# Designing a minibinder against deoxyribose-phosphate aldolase

The target was a bacterial deoxyribose-phosphate aldolase, an enzyme that reversibly cleaves a sugar phosphate.

Target sequence: MEMSSYIDHTLLDPEATKEAVEALCKEAITYGFATVCVHPYWVPFAKEILETSSVGITSVIGFPLGMTTKKVKAMETLDCIEKGATEIDMVINIGALKSKQYEEVEDDIREVVEAAKGKTVKVIIETGTLTEEEKVKACELSMSAGATFVKTSTGFGKGQGTSK

Starting binder, 77 residues: MSKEEVKERLEEVLKEFPDVASVYVDAIELKDFTLLLFYLEIRGFKEIEKILEVINEIFKEFGPEVKFRITAERDPR

Here is the predicted structure of the unmutated complex.
């Protein structure tokens, strides 16, 4: 059960029903997971279900492509925090990373970290599209910007892990 | 135990559980520590407590210097 506190119990399929989100939340309570991870739309509903539990709410930001503007990512972050999110999973700006626009990548992450107001920020770097050197750089920029964790995939590009 | 061995053991052992649809683990070596990126797709919870115990036992052998969070994606049904 201690390992359960490291799990973000995730449902991000766009056709997921309200009933599936409810089941996700109840499972997280039952098994003591760290958070449920949902789209911003579901954050208030998850909060209703999880209100009396210790299970947190992770919302995705700029998901799945990472290519919304940093201002929009920050606004989406603040909105989710106000509605009950306790953690944030943002998607890195992959195009800027591959263009070696490192200040833009870092600023994009920093805007989300600042909007999160001290809540945990995790950065999805979509490892299947990155070289080893790019993975290291993405992690370094994420840490420099104040992110707490890095995550491997949105689930939309790879489903099954390794490409090539 | 090396980071590559942890990756292999997690993938081999967890794929034996019927409730596990897929496993992906990557280890990224940084200057001061290793990041372990862990993705798990779950189709059921029949043996979830045993799955978690196995993960915990493997991570104990690896040590506390690894920073991680696990993404456990639920079947959307």
């Amino acid at each position: 059960m201690e390992m359960s506190s490291y799990i973000d119990h995730t449902l991000l399929d766009p056709e997921a029903t309200k009933e599936a989100v409810e089941a996700l939340c109840k499972e997280a309570i039952t098994y003591g997971f760290a958070t449920v991870c949902v789209h911003p739309y579901w954050v208030p509903f998850a909060k209703e279900i999880l209100e009396t539990s210790s299970v947190g709410i992770t919302s995705v930001i700029g998901f799945p492509l990472g290519m919304t503007t940093k201002k929009v990512k920050a606004m989406e972050t603040l909105d989710c925090i106000e509605k009950g999110a306790t953690e944030i999973d943002m998607v890195i700006n992959i195009g800027a990373l591959k263009s070696k626009q490192y200040e833009e990548v870092e600023d994009d992450i920093r805007e989300v970290v600042e909007a999160a107001k001290g809540k945990t920020v995790k950065v999805i770097i979509e490892t299947g599209t990155l070289t080893e050197e790019e993975k290291v750089k993405a992690c370094e920029l994420s840490m420099s910007a104040g992110a707490t964790f890095v995550k491997t995939s949105t689930g939309f590009g790879k489903g099954q892990g390794t490409s090539k | 135990m090396s980071k590559e061995e942890v990756k292999e053991r997690l993938e081999e052992v967890l794929k034996e559980f019927p409730d596990v649809a897929s496993v992906y683990v990557d280890a990224i070596e940084l200057k001061d520590f290793t990041l372990l990126l862990f993705y798990l797709e779950i189709r059921g919870f029949k043996e979830i407590e045993k799955i978690l115990e196995v993960i915990n036992e493997i991570f104990k052998e690896f040590g506390p210097e690894v920073k991680f969070r696990i993404t456990a994606e639920r079947d959307p049904r």

The site included the target's strand from I7 to T10, helical surfaces around M3, E27 and C139, and the stretch from F149 to T152. All structures and effects on binding described here were computed, and none has been tested experimentally. Each variant was made from the current lead, initially the starting binder, and compared with it.

## The paired strands

The first variant combined D26N, T71W and A72H. Binder D26 had formed a salt bridge with target K135, T71 had hydrogen-bonded to target K151, and A72 had paired its backbone with target D8 and T10. The combination was expected to reduce affinity and yielded no reliable bound structure. Lost charge or crowding between the strands could have been responsible.

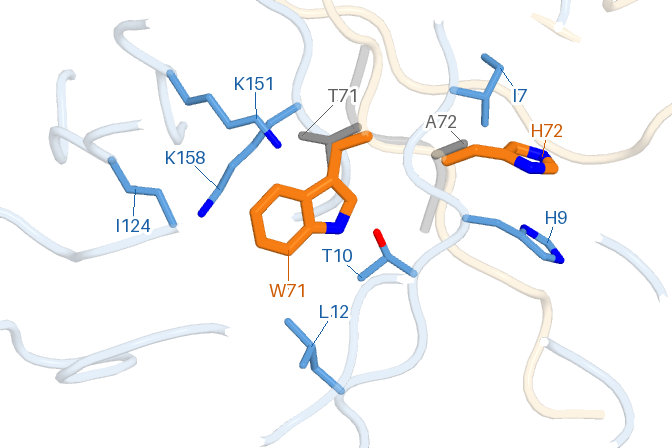
T71W and A72H near target H9, T10 and K151, with old side chains gray, new ones orange and target residues blue. Dashes in these pictures mark polar contacts in a single prediction; the text follows the consensus of the predictions, so the two can differ.

R74M replaced an arginine that lay against target H9 and L24 and formed a salt bridge with target E27. Predicted affinity fell, and the binder's placement became uncertain. Methionine is long but uncharged, so the missing salt bridge was a likely cause.

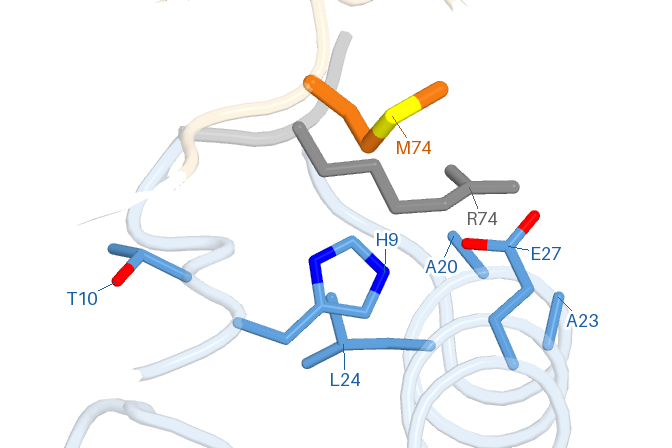
R74M with target H9, L24 and E27.

## The binder's sheet and second helix

Y24I, L37K and L52R came together. Binder Y24 had hydrogen-bonded to target T127, L37 had rested against target V150 through T152, and L52 had touched target M3 and S4. This variant was expected to bind more weakly, with no dependable model of the complex. Placing charges at nonpolar contacts may have been costly, although no mutation was isolated.

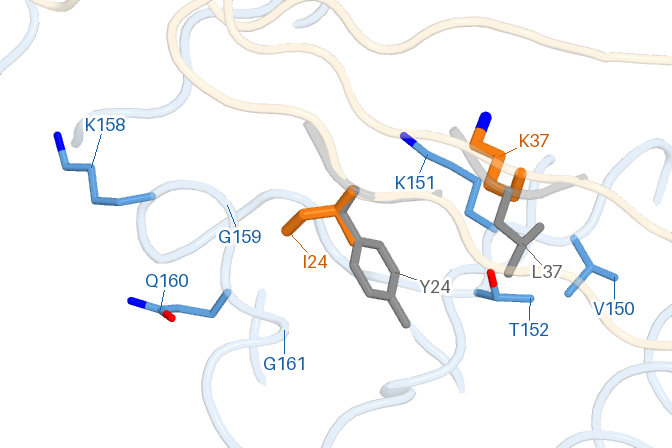
L37K and Y24I near target V150, K151 and T152.

Y39A shortened a tyrosine that only grazed target T152. Expected affinity was essentially unchanged, and the current lead stayed. Alanine made similarly faint contact, suggesting that the ring had contributed little.

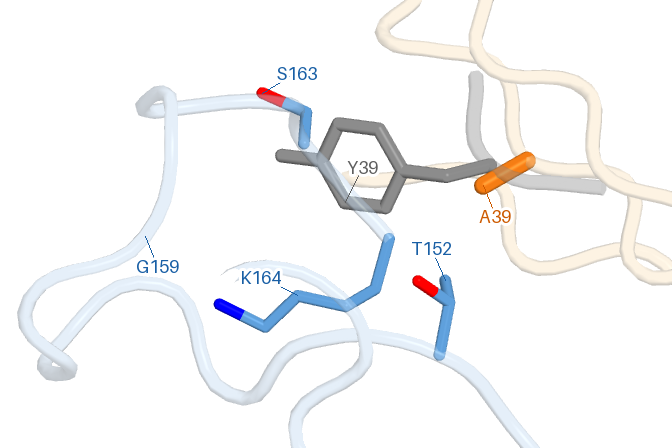
Y39A near target T152 and G159.

I55R altered a helix residue that leaned on target M3. The mutation was expected to reduce affinity and left the binding arrangement unresolved. A charged side chain probably suited the methionine's oily surface less well than isoleucine did.

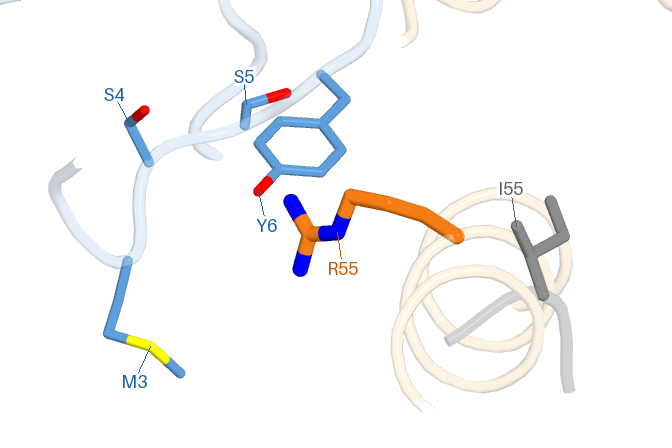
I55R beside target M3, S4 and Y6.

The next variant carried I28Q, E49N and I55T. Binder I28 had nestled against target K135, V136 and C139, E49 had brushed target M1, and I55 had touched target M3. Weaker binding was predicted, without a trustworthy structure. Both isoleucines had become polar, plausibly weakening separate hydrophobic patches.

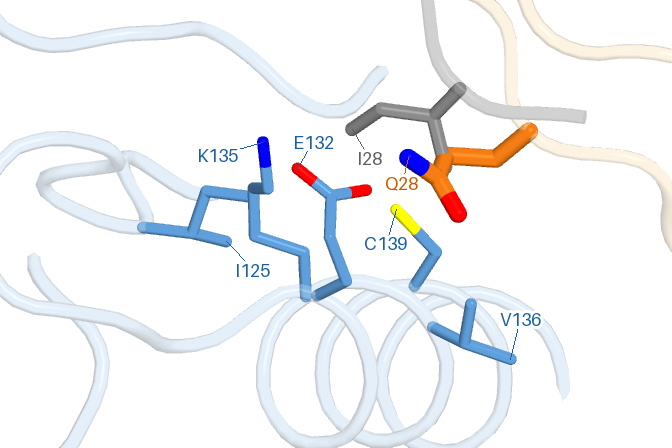
I28Q with target K135, V136 and C139.

## The loops and neighboring strand

L30E, E49A and R69K were introduced together. Binder L30 had covered target V136, C139 and M143, E49 had scarcely reached target M1, and R69 had formed salt bridges with target D8 and E87. Affinity was expected to drop sharply, and no convincing complex emerged. Glutamate may have been ill suited to the nonpolar patch, while lysine, though positive, may not have reproduced arginine's broad hydrogen bonding.

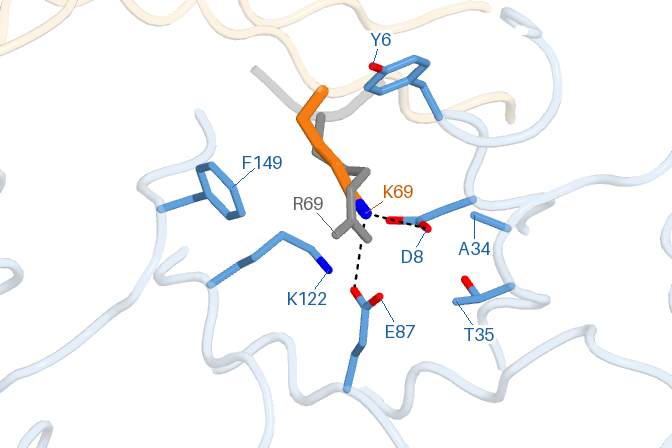
R69K among target Y6, D8, E87 and F149.

Another variant combined L30M, A72Q and R74E, changing the leucine beside target C139, the alanine paired with target D8 and T10, and the arginine bridging to target E27. It was expected to reduce affinity, and its position on the target was uncertain. Repulsion between binder E74 and target E27 was one possible explanation.

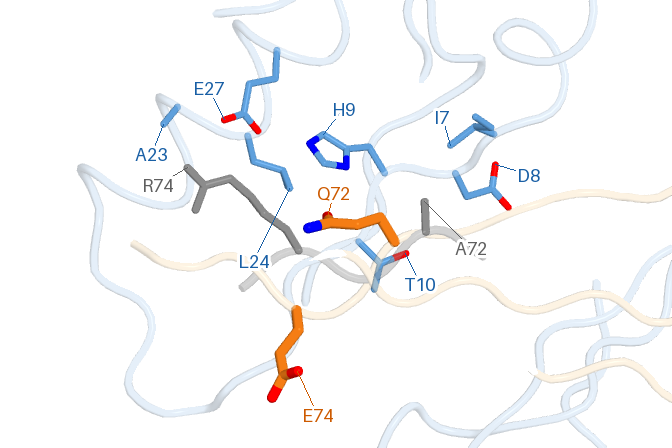
R74E and A72Q near target I7, H9 and E27.

L30Q, F45A and T71A followed. Besides L30's nonpolar contacts and T71's hydrogen bond to target K151, these affected binder F45, whose ring lay among target H9, E27, Y31 and F33. Predicted affinity declined, with no well-defined complex. Each mutation removed hydrophobic surface or a hydrogen-bonding group, so any could have contributed.

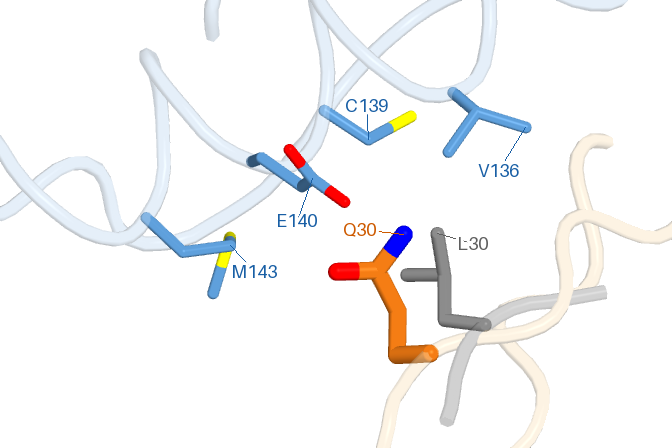
L30Q with target V136, C139 and M143.

A72L enlarged an alanine whose contacts had been backbone hydrogen bonds to target D8, H9 and T10. This mutation was expected to enhance affinity greatly, and the variant became the current lead. Leucine kept the pairing with D8 and T10 and, though the bond to H9 disappeared, added side-chain contacts with target I7, H9 and F33. It probably filled a largely nonpolar space that alanine left open. The earlier histidine and glutamine were more polar, but neither had been tried alone.

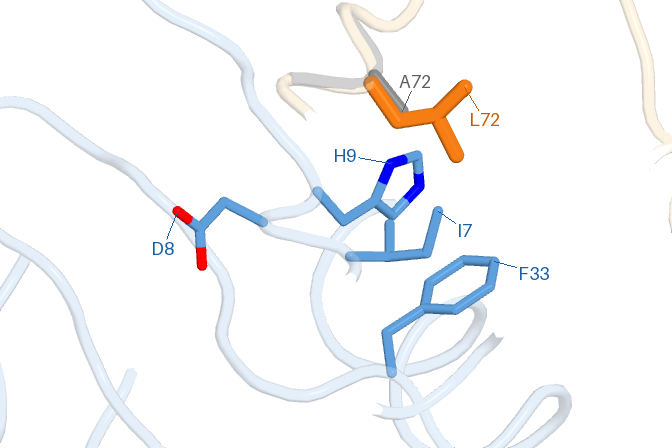
A72L with target I7, D8, H9 and F33.

## Across the binder's sheet

Y24A, D26E and L35V were made on the L72 background. Binder Y24 had contacted target T127 and T152, D26 had paired with target K135, and L35 had touched target C139, M143 and V150. Little change in affinity was expected, and the mutations were not retained. Alanine lost the tyrosine's contacts, and valine kept only C139. However, binder E26 maintained the salt bridge, lay along K135 and took over hydrogen bonding to T127, perhaps offsetting the losses.

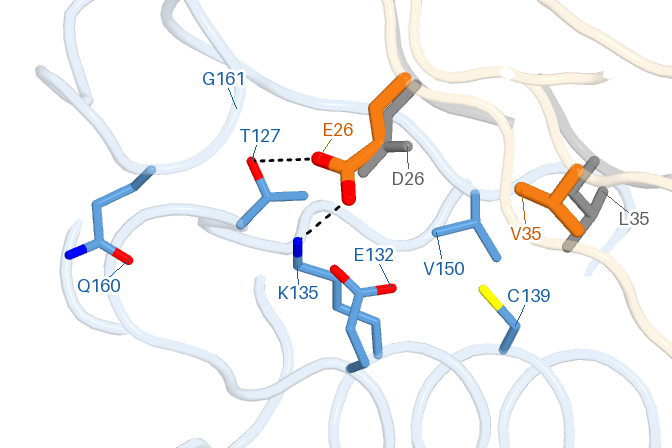
D26E and L35V near target T127, K135, C139 and V150.

F45V, I48V and T71Y changed the binder's phenylalanine and isoleucine beside target Y31 and its threonine beside target T10 and K151. A large reduction in affinity was predicted, and the complex could not be modeled reliably. The valines may have left gaps, while tyrosine may have crowded the threonine's position.

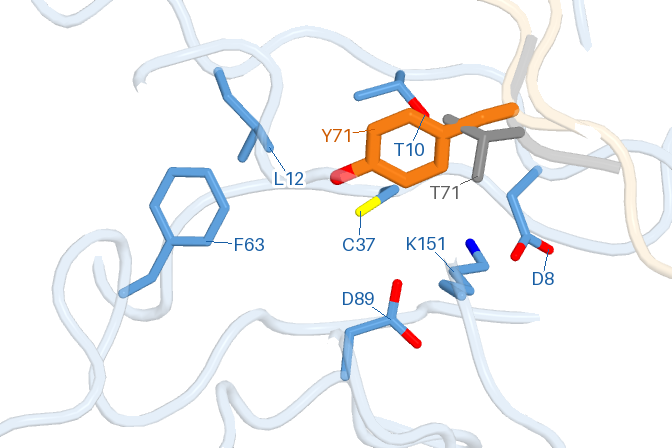
T71Y near target D8, T10 and K151.

F68A, L72I and R74E came next. Binder F68 had rested on target M3 and Y6, L72 had met target I7, H9 and F33, and R74 had bridged to target E27. Together the mutations were expected to reduce affinity severely. A68 only skimmed target Y6 and F149, while I72 kept its backbone pairing and I7 contact but lost H9 and F33. E74 put a negative charge near E27. Poorer packing and repulsion probably combined, in unknown proportions.

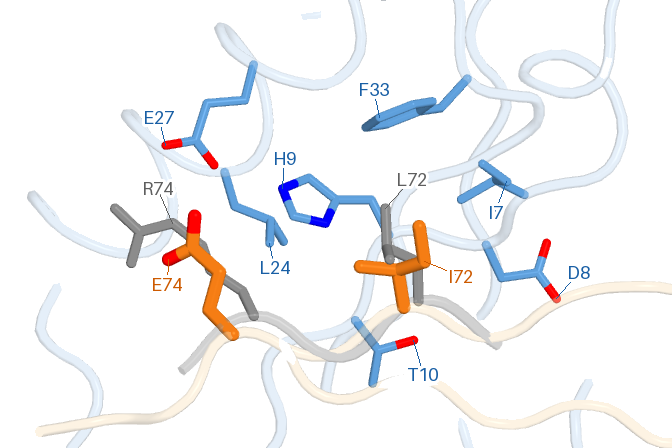
L72I and R74E with target I7, H9, E27 and F33.

## The rim of the interface

D26E returned alongside N56E and K67R. Binder D26 had paired with target K135, N56 had lightly touched target M1 and M3, and K67 had just reached target T148 and F149. The set was expected to enhance affinity and became the current lead, with L72 retained. E26 kept the salt bridge and added side-chain contact with K135, E56 settled against both methionines, and R67 lay against F149. Binder K3 also gained a salt bridge with target E132. Longer side chains may have improved the fit, but none could be credited individually.

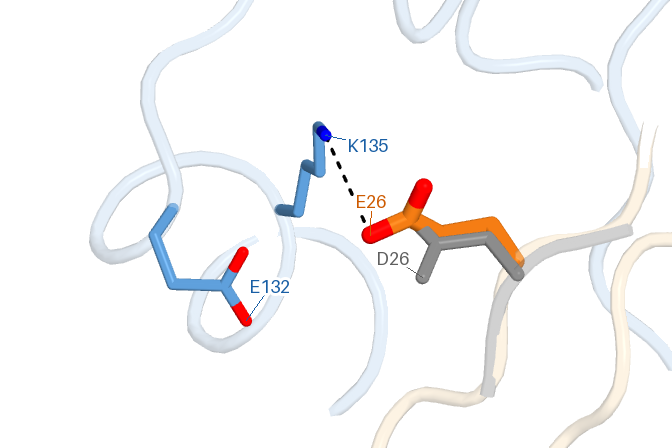
D26E with target E132 and K135.

Y24H replaced the tyrosine that hydrogen-bonded to target T127 and touched target T152. Expected affinity fell steeply, so the current lead stayed. Histidine hardly reached T127. Binder E26 gained contacts with T127 and T152, while it and binder I28 lost their packing against target K135. This rearrangement, together with the lost hydrogen bond, may explain the decline. Tyrosine could not be called indispensable, since alanine had been tolerated in a variant where E26 supplied that bond.

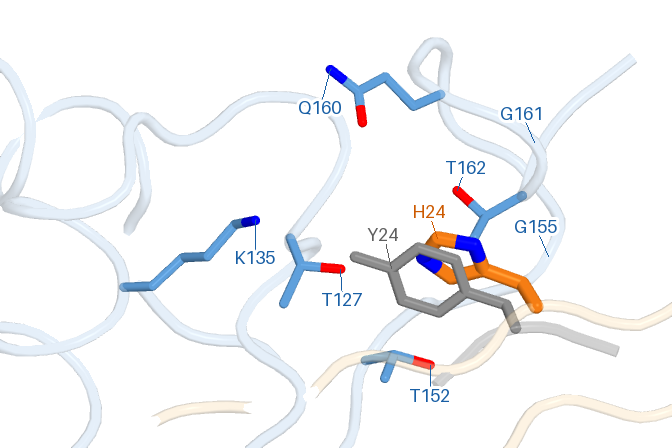
Y24H near target T127, K135 and T152.

## What the target favored

The best design carried D26E, N56E, K67R and A72L. Its interface was modeled with confidence, and it was expected to bind far more strongly than the starting binder.

Final sequence: MSKEEVKERLEEVLKEFPDVASVYVEAIELKDFTLLLFYLEIRGFKEIEKILEVIEEIFKEFGPEVRFRITLERDPR

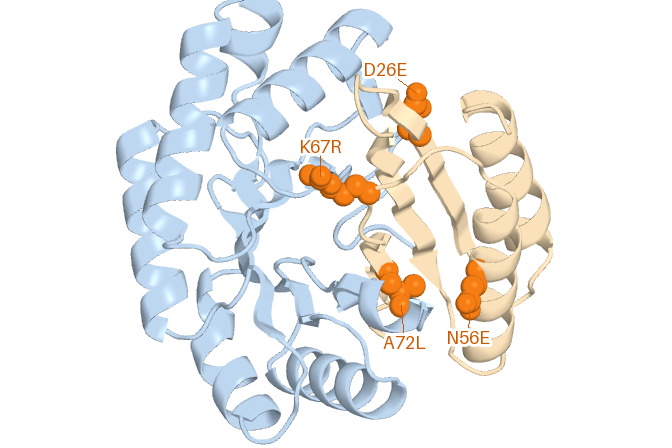
The final complex, with the target pale blue, the binder pale orange and side chains differing from the start as orange spheres.

The predictions favored a binder strand paired with target Y6, D8 and T10, with leucine at binder position 72 against target I7, H9 and F33. Single mutations also supported R74 opposite target E27, nonpolar I55 against target M3, and tyrosine over histidine at position 24, beside target T127. The ring at position 39 appeared dispensable.

Evidence from combined mutations was less specific. It favored keeping binder I28 and L30 hydrophobic near target C139, along with L37, F45, L52 and F68 at their nonpolar contacts, and R69 opposite target D8 and E87. Binder E26, E56 and R67 were favored as a group. The predictions argued against removing or reversing the charge at position 74 and, more tentatively, against large aromatics at position 71 or polar side chains in the hydrophobic patches.